The target is the lichenan-specific phosphotransferase enzyme IIB component from Bacillota: MKIVLCCAGGFSTTMLMDSMKNTIKKSEKLKEKDFKFIAIPVDILESEVEGCDAVVVGPQIAHKLDYIKSIIDPHEIPYVVVDKETYGKMDGATVLKKVLIECKKADMKKIK

The starting binder is an antibody Fv: VH: QVQLQESGPGLVKPSETLSLTCTVSGFSISDSSLHWVRQAPGKGLEWLGVILFGQLTSYNTPFTSRLTISVDTSKNQFSLKLSSVTAADTAVYYCARLLDDGEMHWGQGTLVTVSS VL: EIVLTQSPDFQSVTPKEKVTITCRASQSAGSFLHWYQQKPDQSPKLLIKHNSILVSGIPSRFSGSGSGTDFTLTINSLEAEDAATYYCQQDYNAQMTFGQGTKLEIK

At the site, target F11 lies against heavy W47, V50 and L52, while light CDR1 covers target G9, G10 and A39 to P41. The heavy loops also reach target Q60, H63 and the stretch from K84 to M90. Numbering is sequential along each chain, not an antibody scheme. All structures and outcomes here are computational predictions of the interface, not measurements.

## Heavy S58R + light S31L

Heavy S58 grazes target F11, and light S31 rests on target P41. Predicted affinity for this mutant stays about the same. Heavy R58 packs against target F11 and M15 and light L31 adds target I44, but light A94 loses target F11. The extra surface seems to buy little, and the start is kept.

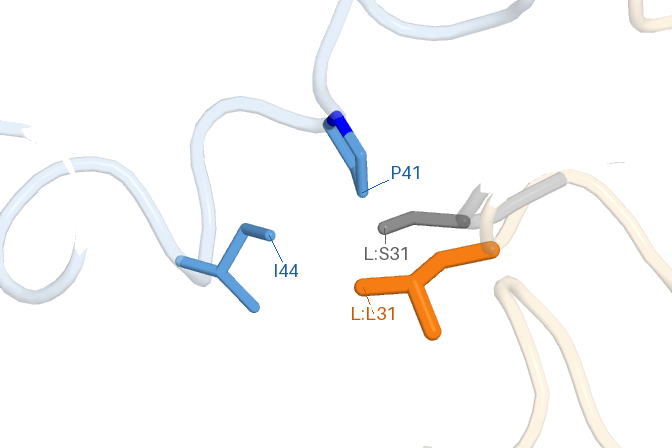
Light S31L beside target P41 and I44, with the old side chain gray, the new one orange and target residues blue. Only one of the repeated predictions is pictured each time, with dashes for its possible hydrogen bonds; the discussion ignores those that don't recur across predictions.

## Heavy D100I + light M96W

Heavy D100, in CDR3, hydrogen-bonds to target H63; light M96 has no steady contact. This mutant is predicted to bind about as tightly as the start, which stays. Heavy I100 lies against target Q60, I61 and H63, light W96 skims target F11, and heavy D101 gains a salt bridge to target K64, perhaps offsetting the lost hydrogen bond.

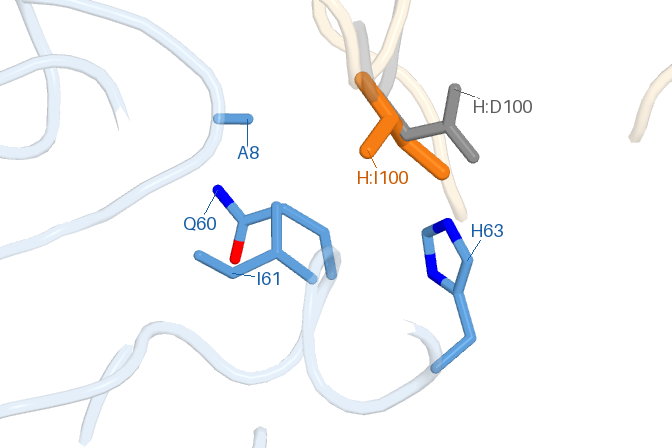
Heavy D100I with target Q60, I61 and H63.

## Light F32N

The light F32 ring covers target G9, G10, A39, I40 and P41. Put simply, F32N is predicted to make this binder stick far less tightly, and it is dropped. No reliable bound structure emerges. Glycines leave backbone exposed for a flat ring to lie on, and a small polar amide is probably a poor replacement.

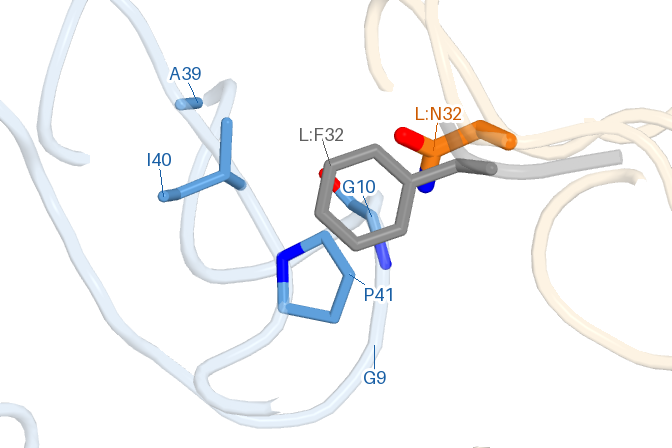
Light F32N with target G9, G10 and A39 to P41.

## Heavy Q55G + L56I

In heavy CDR2, Q55 brushes target E85, G88 and K89, while L56 contacts target M15 and M90. Predicted affinity goes up, making this the best design so far. Heavy G55 has no steady contact and I56 keeps target M90. Elsewhere, heavy F53 gains target K84 and light H50 hydrogen-bonds to target D43. Glycine's flexibility may let the loop settle better, though this pair cannot separate the two effects.

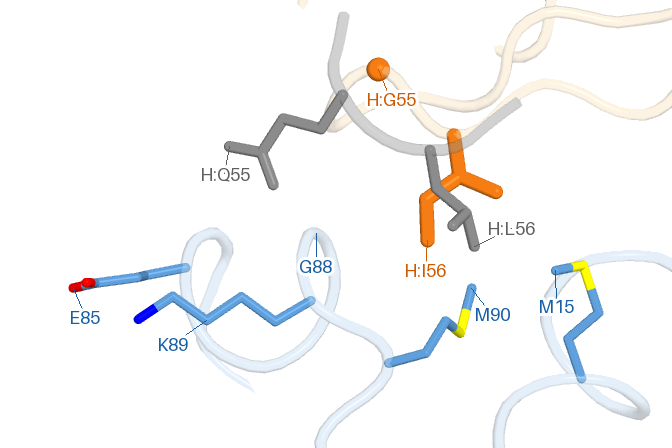
Heavy Q55G + L56I with target M15, E85, G88, K89 and M90.

## Heavy G54T + L98S

Heavy G54 just reaches target G88, as heavy L98 does target G9. The mutant is predicted to bind less tightly than the best design so far and is set aside. Heavy T54 presses on target G88, but S98 makes no steady contact, and the salt bridge from heavy D31 to target K84 disappears. A stiffer CDR2 or lost hydrophobic bulk in CDR3 could be responsible.

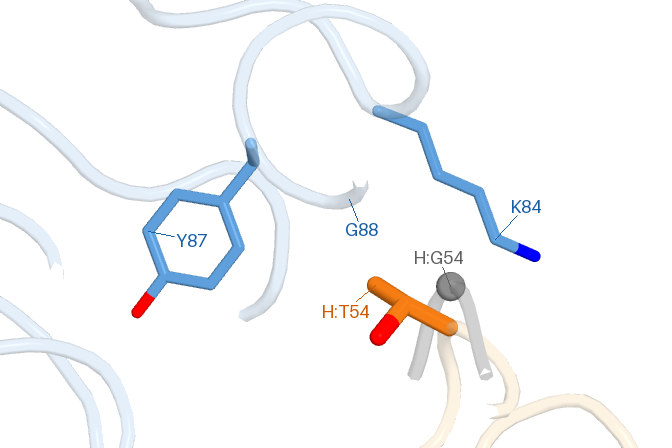
Heavy G54T with target K84, Y87 and G88.

## Light A94N

Light A94, in CDR3, sits against target F11. A94N is predicted to make the binder stick more tightly, and it is carried forward. The asparagine touches the same target residue, so the contacts do not explain the gain.

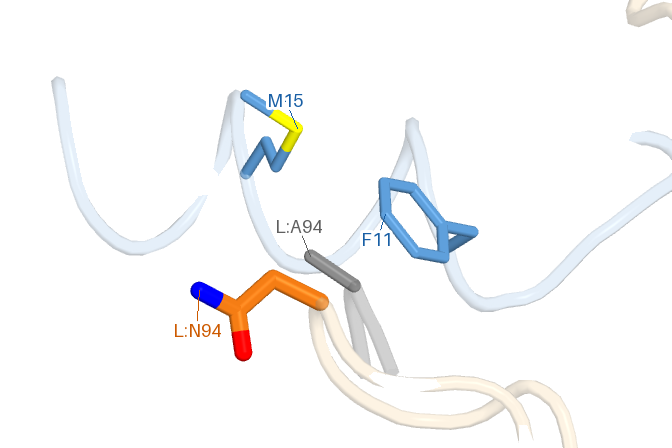
Light A94N with target F11 and M15.

## Heavy L52Y + F53S

Heavy L52 contacts target F11 and M15, and heavy F53 lies against target P59, K84 and Y87. Predicted affinity falls sharply, so neither substitution is kept. The binder cannot be placed with confidence. Tyrosine may crowd the leucine's space, serine removes an aromatic surface, and either could account for the loss.

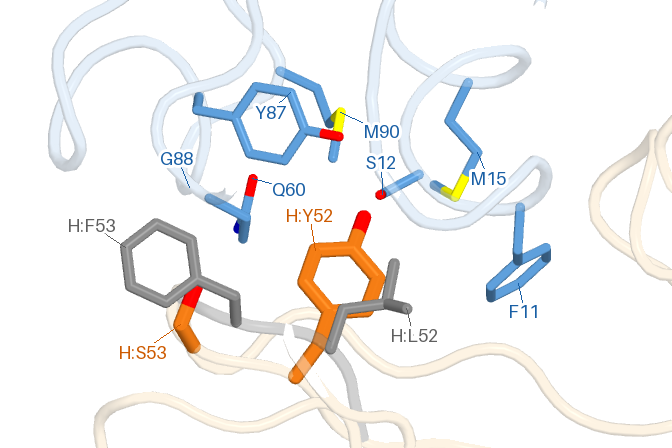
Heavy L52Y + F53S with target F11, M15, Q60 and Y87.

## Heavy I56Q + D100F

Heavy I56 rests on target G88 and M90, while heavy D100 hydrogen-bonds to target H63 and, through backbone, K64. This mutant is expected to bind far less tightly than the best design so far, which stands. Heavy Q56 only skims its patch, F100 meets target Q60, I61 and H63, and light H50 loses its bond to target D43. Looser packing at 56 and lost polar bonds at 100 are both plausible causes.

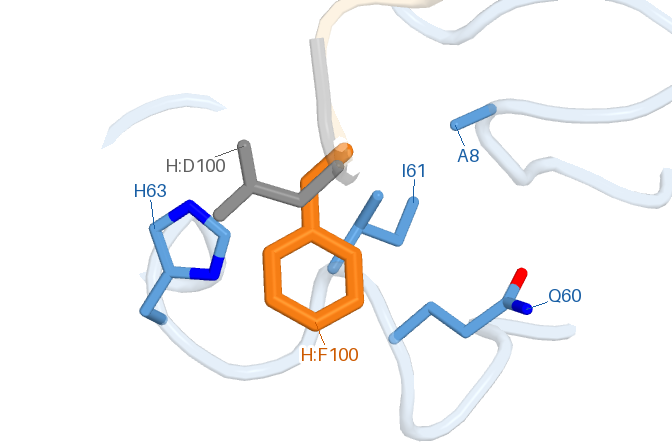
Heavy D100F with target Q60, I61 and H63.

## Heavy I56L

This substitution restores the starting leucine where heavy I56 contacts target G88 and M90. The binder is expected to stick much as before, so isoleucine stays. Leucine touches the same two residues, suggesting that branching matters little here and that the earlier gain owes more to heavy Q55G.

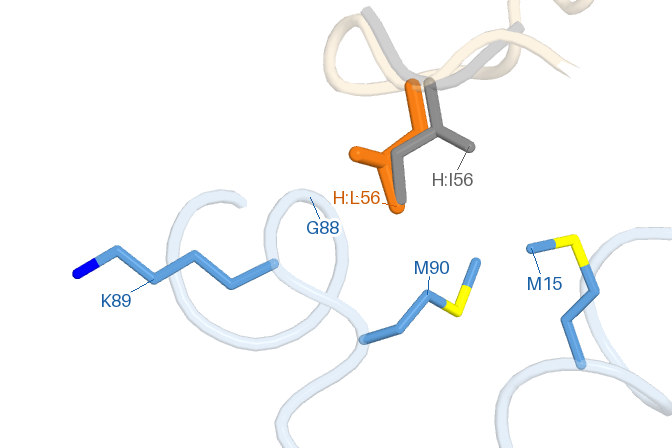
Heavy I56L with target M15, G88, K89 and M90.

## Heavy G55Q

Heavy G55, which has no steady target contact, returns to glutamine. Predicted affinity goes down, and the best design so far is unchanged. Heavy Q55 only brushes target G88 and K89, while heavy F53 loses target P59 and K84. In this background, glycine probably helps by positioning that nearby ring.

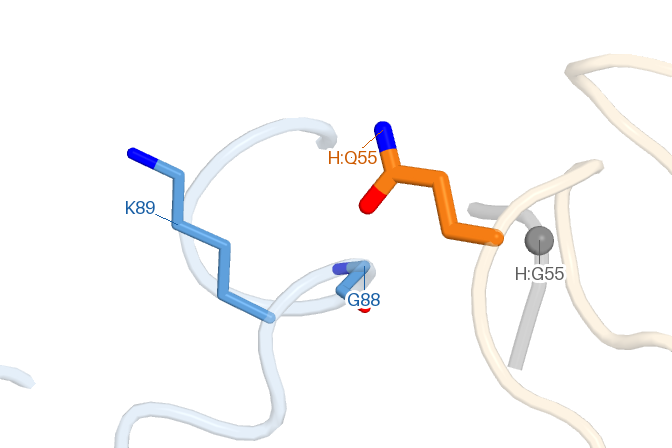
Heavy G55Q with target G88 and K89.

## Heavy S33E + G55Q

Heavy S33, in CDR1, grazes target Q60, and heavy G55 again has no steady partner. This mutant is predicted to bind more tightly than the best design so far, and it takes over. Heavy E33 hydrogen-bonds to target S12, heavy Q55 and F53 settle on target G88, and heavy H35 meets target F11. Since G55Q alone is unfavorable, the gain points to S33E, whose longer side chain presumably brings a good acceptor within reach of the target serine.

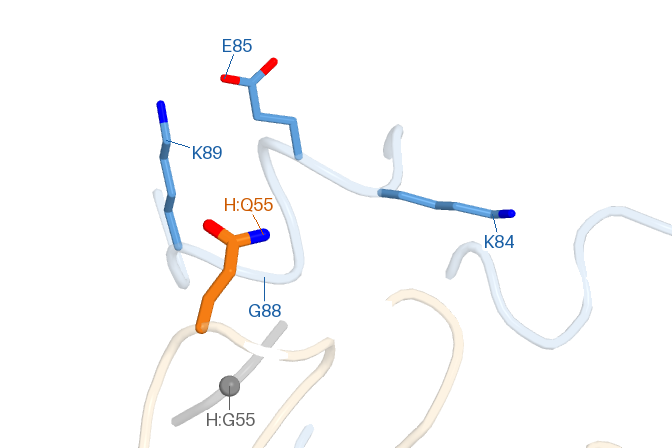
Heavy G55Q with target K84, E85, G88 and K89.

## Heavy G102I

Heavy G102, in CDR3, lightly touches target A8. G102I is predicted to loosen the binder's hold and is dropped. Heavy I102 forms a backbone hydrogen bond with target A8, and heavy D101 pairs with target K64. However, heavy H35 loses target F11, heavy D100 loses target K64, and light F32 loses target G9. The added bulk may displace its neighbors.

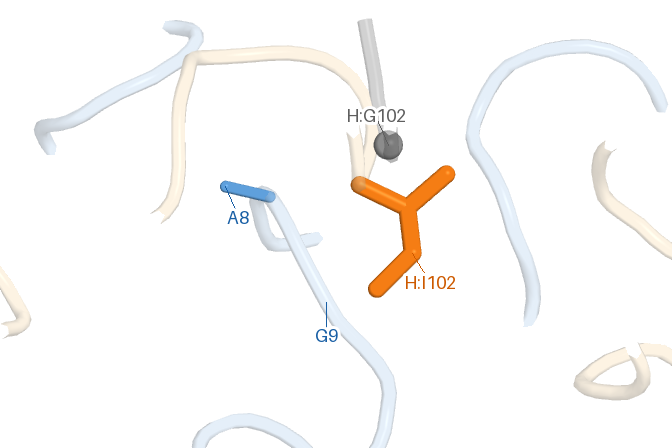
Heavy G102I with target A8 and G9.

## Heavy F53Y + light F32K

Heavy F53 contacts target P59, Q60, Y87 and G88; light F32 covers target G9, G10 and A39 to P41. Predicted affinity drops steeply, so both phenylalanines stay. Heavy Y53 remains well packed and hydrogen-bonds to target Q60, but light K32 offers only a bond to the target G10 backbone, and heavy E33 loses target S12. Given light F32N, the missing ring is the likelier cause, although the tyrosine is not tested alone.

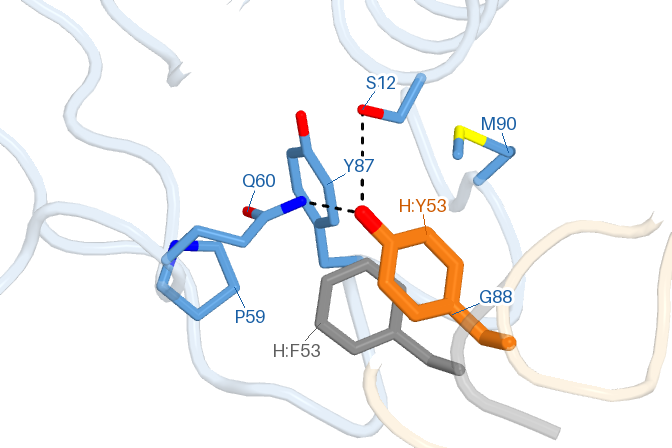
Heavy F53Y with target S12, P59, Q60, Y87, G88 and M90.

## Heavy Q55N + light Q95D

Heavy Q55 rests on target G88, and light Q95 skims target F11. The mutant is expected to bind about as tightly as the best design so far, which is retained. Both new residues keep those contacts, though heavy H35 loses target F11. These positions appear to tolerate shorter polar side chains.

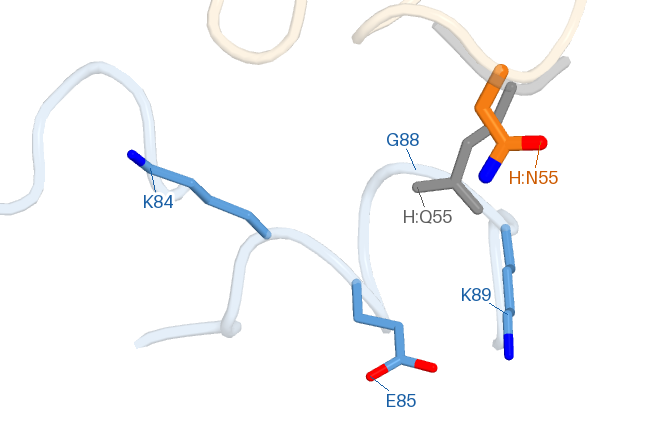
Heavy Q55N with target K84, E85, G88 and K89.

## Heavy L98N + light N94R

Heavy L98 now packs against target A8 and G9. Light N94 touches target M15 and hydrogen-bonds to target D18 and, through backbone, T14. The pair is predicted to make the binder stick less tightly and is not kept. Light R94 forms a salt bridge with target D18, but heavy N98 hardly reaches target G9, and light H50 loses its bond to target D43. Lost leucine packing may outweigh the charge pair, consistent with the mutant containing heavy L98S.

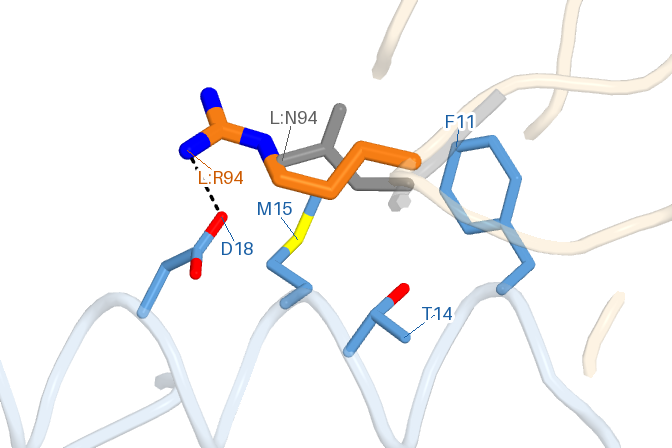
Light N94R with target F11, T14, M15 and D18.

## Heavy D100M + light N94V

Heavy D100 bonds to target H63 and K64, and light N94 to target T14 and D18. Predicted affinity goes down a long way, and the mutant is discarded. Heavy M100 merely leans on target H63, and light V94 on target F11. Giving up hydrogen bonds in two loops at once is a likely reason, but the share of each is unknown.

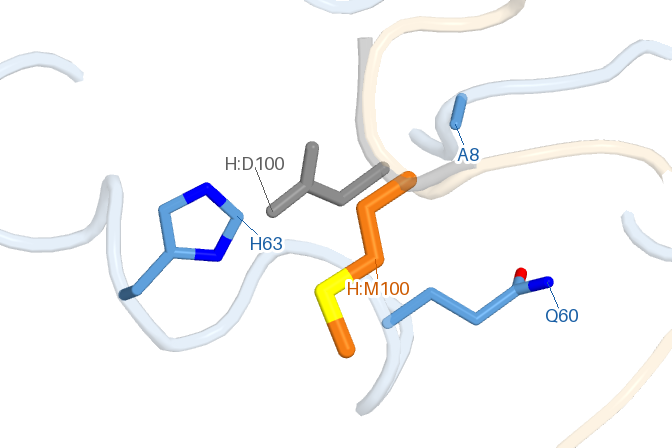
Heavy D100M with target A8, Q60 and H63.

## Light H50I + I53K

In light CDR2, H50 contacts target P41 and hydrogen-bonds to target D43 and the A8 backbone, while light I53 lies against target D43. This mutant roughly matches the best design so far in predicted affinity, and does not replace it. Light I50 packs against target P41 and D43, and light K53 forms a salt bridge with target D43, possibly compensating for the histidine's bonds.

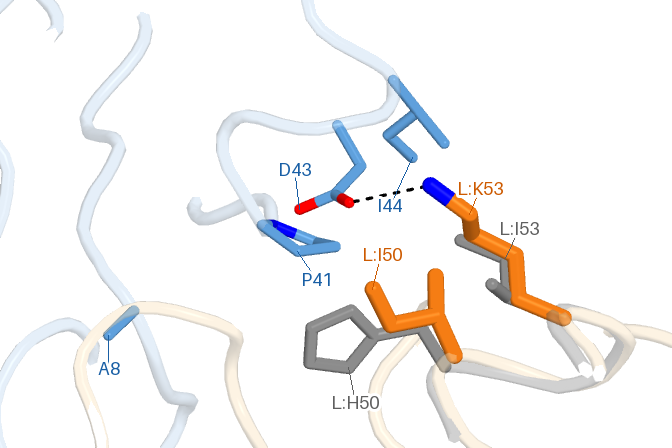
Light H50I + I53K with target A8, P41, D43 and I44.

## What this target wants

The best design overall carries heavy S33E + L56I and light A94N, with heavy 55 back at glutamine. Its interface is confidently modelled, and it is predicted to bind far better than the start: VH: QVQLQESGPGLVKPSETLSLTCTVSGFSISDSELHWVRQAPGKGLEWLGVILFGQITSYNTPFTSRLTISVDTSKNQFSLKLSSVTAADTAVYYCARLLDDGEMHWGQGTLVTVSS VL: EIVLTQSPDFQSVTPKEKVTITCRASQSAGSFLHWYQQKPDQSPKLLIKHNSILVSGIPSRFSGSGSGTDFTLTINSLEAEDAATYYCQQDYNNQMTFGQGTKLEIK

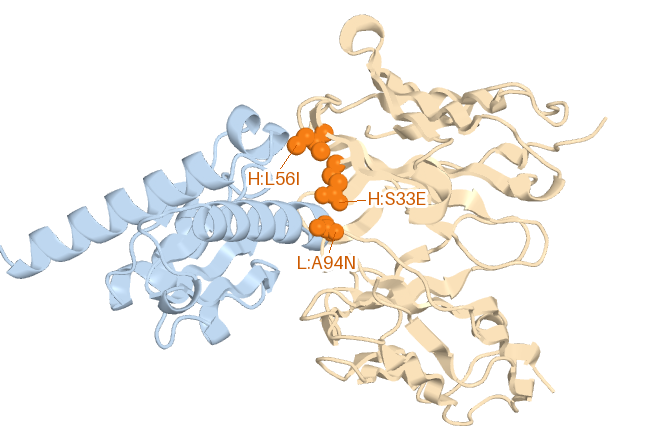
The final complex, with the target pale blue, the binder pale orange and side chains that differ from the start as orange spheres.

The predictions favor an aromatic ring at light 32 over target G9, G10 and P41, and a hydrophobic wall of heavy W47, V50 and L52 around target F11. Mostly on the evidence of paired substitutions, they also favor keeping heavy F53 against target Y87, heavy L98 against target A8 and G9, and isoleucine or leucine at heavy 56 beside target M90.

Around that packing, they favor glutamate at heavy 33 for target S12 and asparagine at light 94 near target T14 and D18. Aspartate is the safer choice at heavy 100, facing target H63, although one mutant with isoleucine there holds level.

What to avoid, by these predictions, is a polar or charged replacement for light F32, bulk at heavy 102, and small polar residues in place of heavy F53 or L98. An added salt bridge may not be enough if existing packing is lost alongside it.